The target is the prohead protease from Eubacteriales.

Target sequence: MISQLKKDLNDETITSICNKIFYYIKPEQEKADTYIEYRILTERESDFAGNKNLTETYYLQVDIFSYGNYKKLAQTVKNTLKSKGYISLSTDGDLYEEDTKLYHKIMRFSYKKFI

Starting binder sequence: MSERLKRILAELKRAGFVSLIQPIGEETAVDLFLPGKFDRPQVDVLVRSDEEVERVVEEFAEKYLAQQ

Predicted complex (target, then binder):
């Protein structure tokens, strides 16, 4: 699942706006005014036929960090992932740290895979 | 949400903490941030009941509000 999310986030629609995309935590040596971090929150079995699950559902997080306006990037990530079969989950995770001037947008998705 | 949990969350907010409590499938994500440290949550857990959400938040508040 993580490799699929990496591939889908590196779509041209996203990378044309932001090509700084990191698994889990951006390395300190990387300099970026706007960047994306992604991870898997959890997974579970779903859609049973008898005692066998037919799918696995993954719950995913995509974080946008920016010293500037992140809103176009956030909408682009949401639209691109939705077009690839992700379901956007509602999240109230817009944070601003005054000391560093850093915006942090938390986005969450689910994705279902057939086994 | 219990009235006890609402009071604790209000206290945390007044002290500059941030909480995000969100259903994720059959679980609930609980993310609790220390004041001024919003890049990473101090608590980042998935729990299965409202009682566990309340316990996680109460333990966090007991530990970190006393350190103001």
């Amino acid at each position: 699942m993580i490799s699929q999310l990496k591939k889908d986030l590196n779509d041209e629609t996203i990378t044309s706006i932001c090509n700084k995309i990191f698994y889990y935590i951006k390395p300190e040596q990387e300099k970026a005014d706007t960047y994306i971090e992604y991870r898997i929150l959890t997974e579970r079995e779903s859609d049973f036929a008898g005692n066998k699950n037919l799918t696995e559902t993954y719950y995913l997080q995509v974080d946008i960090f920016s010293y500037g306006n992140y809103k176009k990037l956030a909408q682009t990530v949401k639209n691109t992932l939705k077009s690839k079969g992700y379901i956007s989950l509602s999240t109230d995770g817009d944070l601003y740290e005054e000391d560093t001037k850093l915006y942090h947008k938390i986005m969450r998705f689910s994705y279902k895979k057939f086994i | 949400m219990s009235e006890r949990l609402k009071r604790i969350l209000a206290e945390l907010k007044r002290a500059g903490f941030v909480s995000l409590i969100q259903p994720i499938g059959e679980e609930t994500a609980v993310d609790l941030f220390l004041p001024g440290k919003f890049d990473r949550p101090q608590v980042d857990v998935l729990v299965r009941s409202d009682e566990e959400v309340e316990r996680v938040v109460e333990e966090f508040a007991e530990k970190y509000l006393a350190q103001q």

All structures and changes in binding described here are computed predictions, not laboratory measurements.

The first variant carries D44E, at a binder strand position where aspartate forms a salt bridge with target Arg39. The edit is a predicted loss for binding, and the starting design remains the reference. The variant cannot be placed reliably on the target. Since the charge is unchanged, the extra methylene may spoil the geometry of the ion pair.

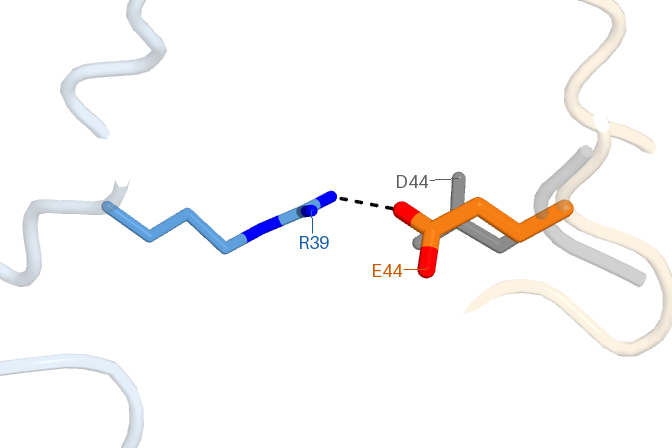
D44E beside target Arg39, with the old side chain gray, the new one orange and target residues blue. Throughout, dashed lines are the polar contacts of just the one model drawn; only those that persist from model to model count as bonds in the text.

The next variant combines E26D, F33Y and R40K. Binder Glu26 pairs with target Arg44, binder Phe33 rests on target Leu95, and binder Arg40 lies against target Ile25 while pairing with Glu37. Relative to the reference, the combination is predicted to be detrimental to binding and is dropped. No dependable binding mode emerges, and the loss cannot be assigned to any one of these conservative edits.

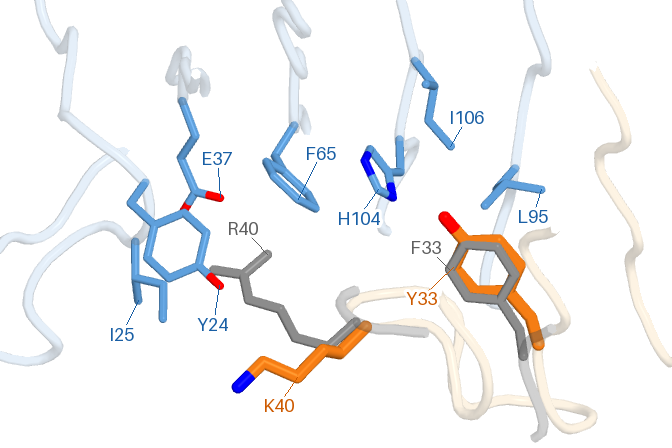
R40K and F33Y among target residues including Ile25, Glu37, Leu95 and Ile106.

V18Y, G36H and K37R also come together. Val18, on the binder's first strand, touches target Leu95, while binder loop residues Gly36 and Lys37 only graze target Glu97. With these edits, predicted affinity climbs sharply, and the variant becomes the reference. Tyr18 keeps the Leu95 contact and hydrogen-bonds to the backbone of target Asp92 and Asp94. His36 lies against target Asp99 and hydrogen-bonds to it, Arg37 remains peripheral, and binder Leu20 now meets target Ile106. Either new ring could contribute, but this variant does not separate them.

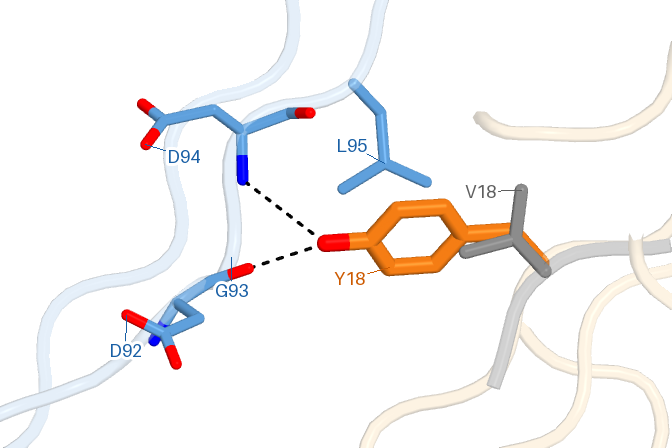
V18Y beside target Asp92, Gly93, Asp94 and Leu95.

E26R reverses the charge of a binder loop residue that now has no persistent contact with the target. The edit is a predicted gain for binding and joins the reference. Arg26 lies against target Arg44 despite their like charges, and binder His36 gains a backbone hydrogen bond to target Glu97. Guanidinium groups can stack, but the local contacts do not clearly explain the gain.

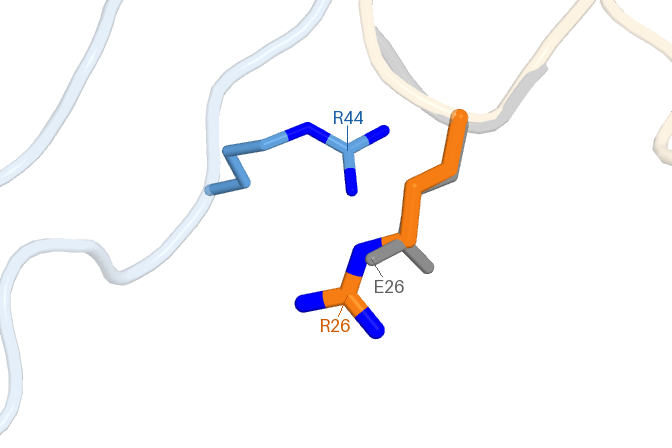
E26R beside target Arg44.

L20S puts a small polar residue on the binder's first strand, where leucine nestles against target Thr91 and Ile106. The edit is expected to be strongly detrimental to binding, and leucine stays. The variant has no reliable placement, plausibly because serine cannot cover the nonpolar surface that leucine buries.

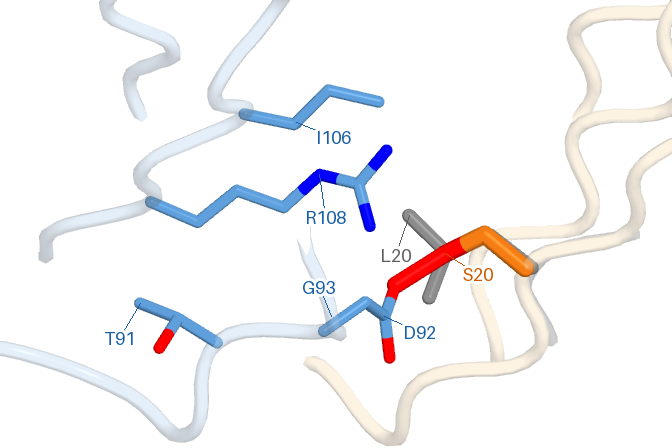
L20S among target residues including Thr91, Asp92 and Ile106.

E27S replaces a glutamate on the binder's second strand that only brushes target Thr42 and Arg44. Here modelled affinity falls steeply, and the edit is discarded. The bound arrangement becomes uncertain. Such light contacts do not account for so large a loss, although longer-range attraction to Arg44 may matter.

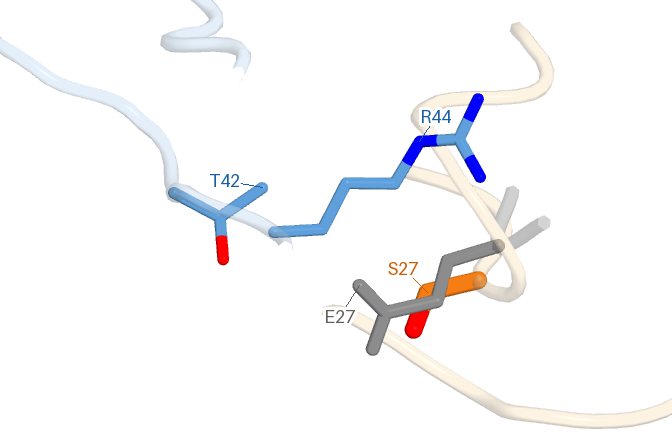
E27S near target Thr42 and Arg44.

R40K now appears alone, at the binder loop arginine that touches target Ile25 and pairs with Glu37. It is a computed loss for binding, so the reference keeps arginine. Lys40 loses the salt bridge and scarcely reaches Ile25. Positive charge alone seems insufficient, and the site probably suits arginine's longer reach and broad guanidinium group.

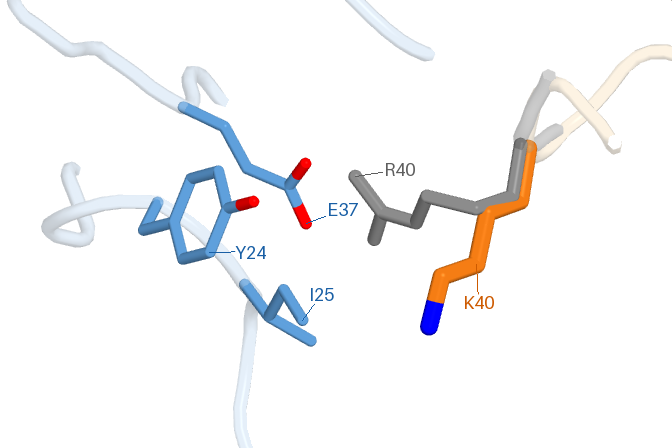
R40K beside target Tyr24, Ile25 and Glu37.

H36G restores the binder's original glycine. The histidine it replaces touches and hydrogen-bonds to target Asp99 and makes a backbone hydrogen bond to Glu97. Relative to the reference, the reversal is predicted to be highly detrimental and is not kept. Gly36 holds no lasting contact, binder Leu20 and Gln22 lose interactions with target Thr91, and binder Phe38 loses its packing against target Glu97. This spread suggests that a side chain at position 36 steadies the loop and, through it, the wider interface.

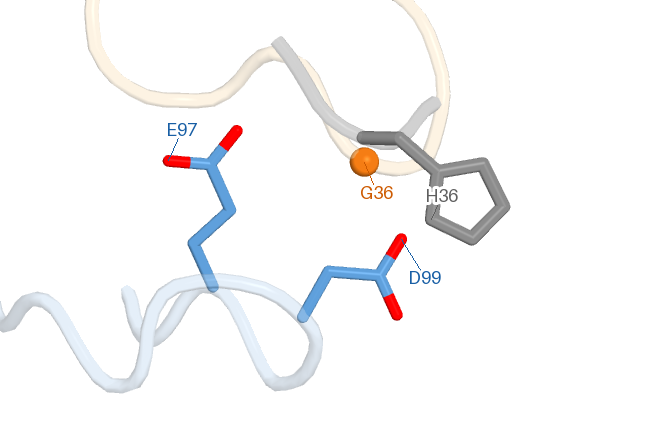
H36G near target Glu97 and Asp99.

D39K reverses a charge in the same binder loop, where aspartate skims target Phe65, Leu102 and His104. With this edit, predicted affinity climbs, and the variant becomes the reference. Lys39 lies along Phe65 and Leu102 and hydrogen-bonds to target Tyr35, although binder His36 gives up its hydrogen bonds to the target. Lysine's methylenes probably suit this nonpolar patch better than a short carboxylate side chain does.

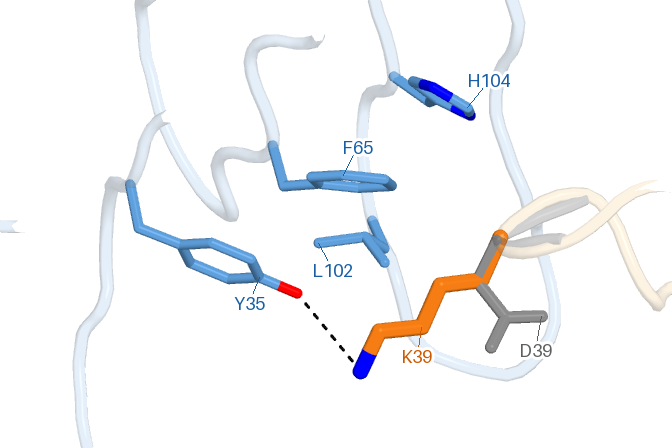
D39K among target Tyr35, Phe65, Leu102 and His104.

Y18V returns binder position 18 to valine, removing a tyrosine that touches target Leu95 and hydrogen-bonds to the Asp92 backbone. The edit is a predicted non-event for binding, and the reference retains tyrosine. Val18 still meets Leu95, so the hydrogen bond appears dispensable. Together with H36G, this points to position 36 as the likelier source of the earlier joint gain, though K37R is not isolated.

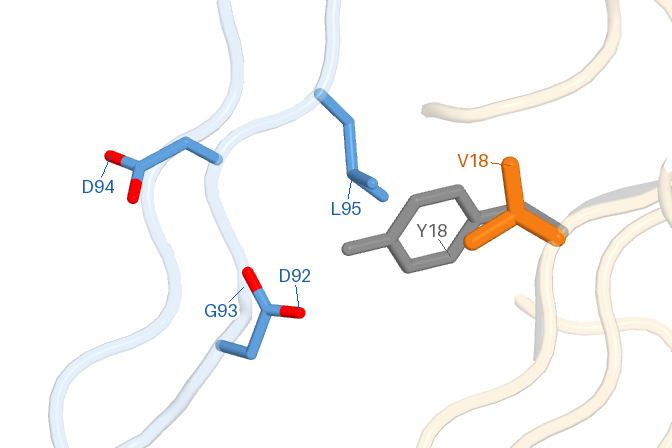
Y18V beside target Asp92, Gly93, Asp94 and Leu95.

H36N substitutes an amide for the binder imidazole that rests against target Asp99. The edit is expected to be neutral for binding, and histidine stays. Asn36 keeps that contact, while binder Lys39 loses its hydrogen bond to target Tyr35. Position 36 apparently needs a side chain but not a ring, and Lys39 may owe more to packing than to hydrogen bonding.

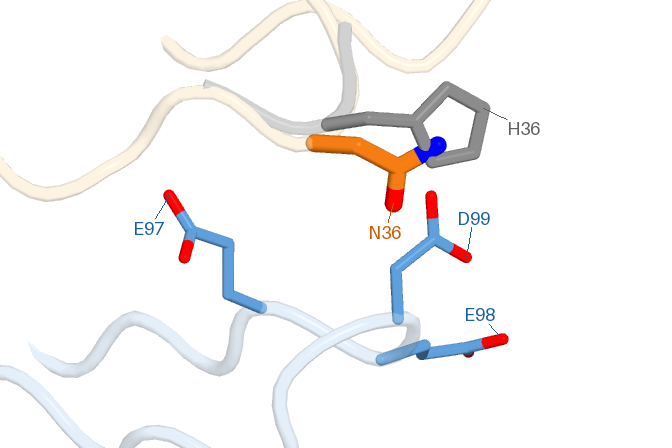
H36N near target Glu97, Glu98 and Asp99.

F38L alters a binder loop residue that spans target Leu95, Tyr96 and Glu97 and makes backbone hydrogen bonds to Glu97 and His104. With leucine here, modelled affinity drops, and the edit is set aside. Leu38 preserves the backbone bonds and the packing against Leu95 and Glu97 but no longer reaches Tyr96. The broader aromatic ring probably covers this target strand more completely.

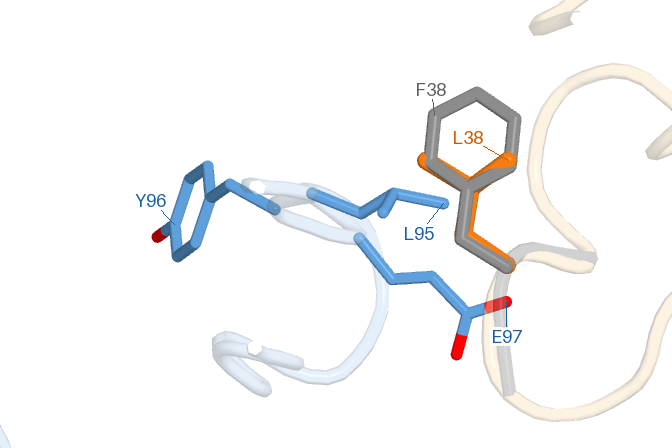
F38L against target Leu95, Tyr96 and Glu97.

D31E lengthens the acid on the binder's second strand that pairs with target Arg108. The prediction shows little change in binding, and the reference keeps aspartate. Glu31 forms salt bridges with target Arg39 as well as Arg108. The added pairing may be offset by the cost of ordering and desolvating a longer side chain.

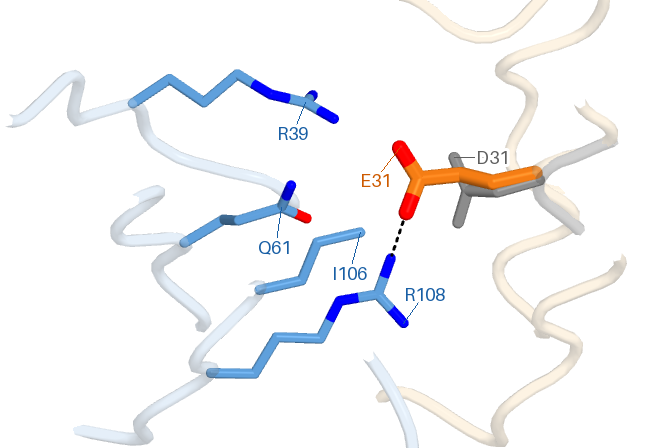
D31E among target Arg39, Gln61, Ile106 and Arg108.

R26T removes the binder's positive charge from beside target Arg44. Relative to the reference, it is predicted to be neutral and is not adopted. Thr26 makes only glancing contact with Arg44. The earlier gain from E26R may therefore reflect the removal of glutamate more than anything specific to arginine.

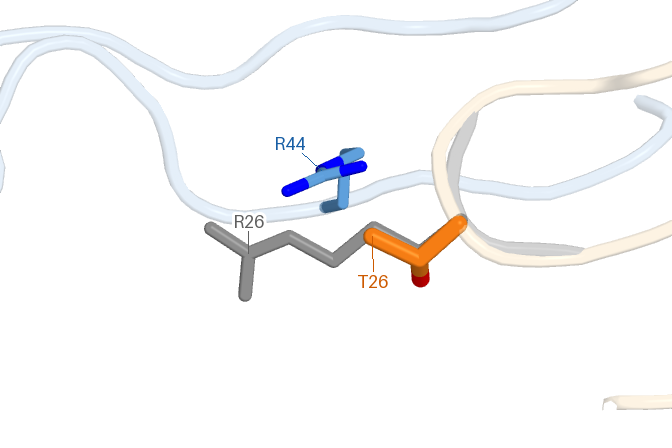
R26T beside target Arg44.

Q22Y places an aromatic ring on the binder's first strand. The glutamine there lies against target Thr91 and hydrogen-bonds to Thr91, Arg108 and the Ser90 backbone. With this edit, computed affinity falls sharply, and glutamine stays. No trustworthy bound arrangement is found. Tyrosine is probably too bulky and cannot reproduce the way the amide both donates and accepts hydrogen bonds.

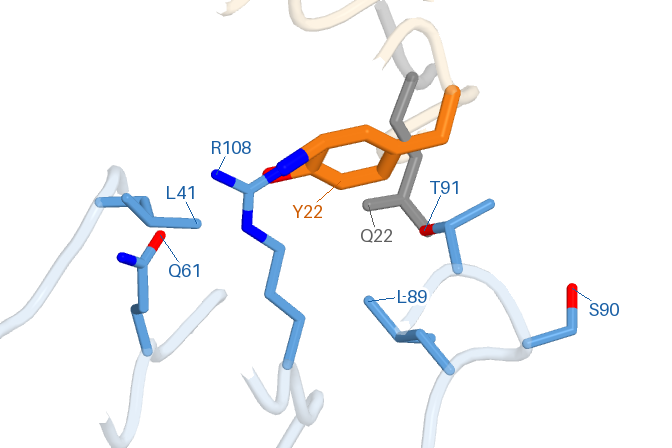
Q22Y among target residues including Ser90, Thr91 and Arg108.

F38D puts a carboxylate in place of the binder ring that covers target Leu95, Tyr96 and Glu97. The edit is a large predicted loss for binding and is rejected. Asp38 only grazes Glu97, and the backbone hydrogen bonds disappear. The order of phenylalanine, leucine and then aspartate suggests a need for nonpolar coverage, with repulsion from Glu97 perhaps adding to the penalty.

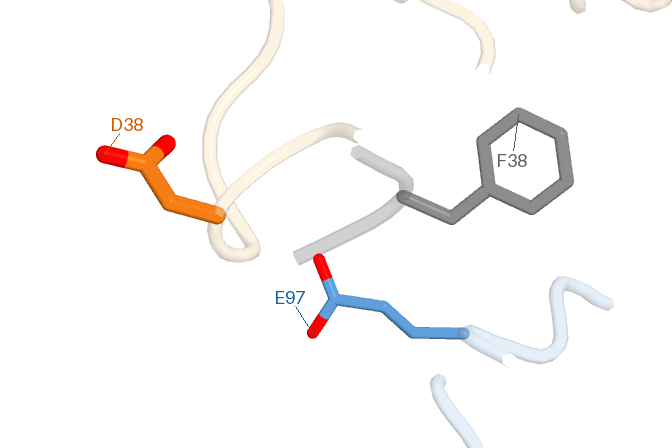
F38D near target Glu97, with the old binder laid onto the new pose.

Another variant joins Q22Y, F38D and D44S. In the reference, these binder positions supply, respectively, the hydrogen bonds around target Thr91, the cover over target Leu95 to Glu97, and the salt bridge to target Arg39. The combination is expected to be severely detrimental to binding, and the reference stands. The variant cannot be positioned with confidence. Since Q22Y and F38D are each very damaging alone, the effect of D44S remains unknown.

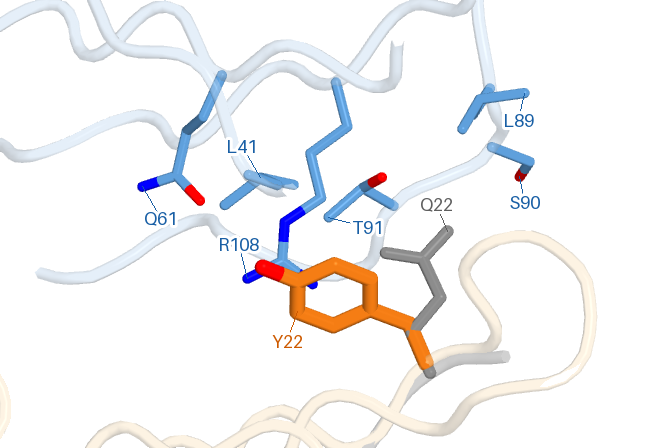
Q22Y near target Ser90, Thr91 and Arg108, with the variant laid onto the earlier design's pose.

The best design carries V18Y, E26R, G36H, K37R and D39K. Its interface is modelled with confidence, and its predicted binding is far better than that of the starting design.

Final binder sequence: MSERLKRILAELKRAGFYSLIQPIGRETAVDLFLPHRFKRPQVDVLVRSDEEVERVVEEFAEKYLAQQ

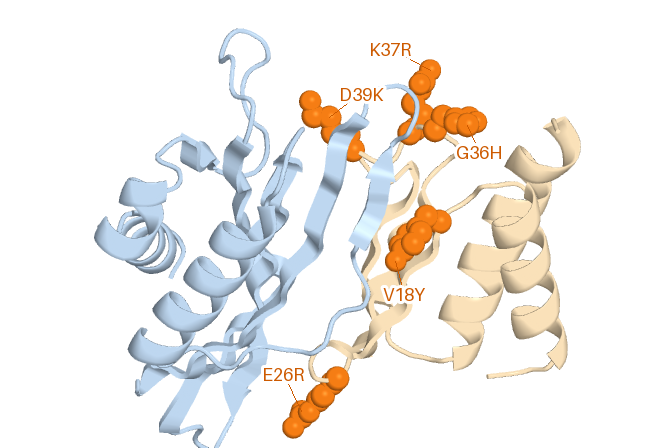
The final complex, with the target pale blue, the binder pale orange and side chains that differ from the start as orange spheres.

On the binder's strands, the predictions favor a hydrophobic Leu20 against target Thr91 and Ile106, and the amide of Gln22 among target Ser90, Thr91 and Arg108. They also favor acids facing the target's arginines: aspartate over glutamate at binder position 44 for Arg39, and either acid at position 31 for Arg108. Binder Glu27, which hydrogen-bonds to target Thr42 in the final model, is worth keeping too.

In the binder's loop, they favor histidine or asparagine at 36 against target Asp99, phenylalanine at 38 over target Leu95 to Glu97, lysine at 39 along target Phe65 and Leu102, and arginine at 40 for target Glu37. There is more freedom at binder position 18, which takes valine or tyrosine, and at 26, which takes arginine or threonine. The choices predicted to weaken binding are serine at 20 or 27, tyrosine at 22, glutamate at 26 or 44, glycine at 36, leucine or especially aspartate at 38, aspartate at 39 and lysine at 40.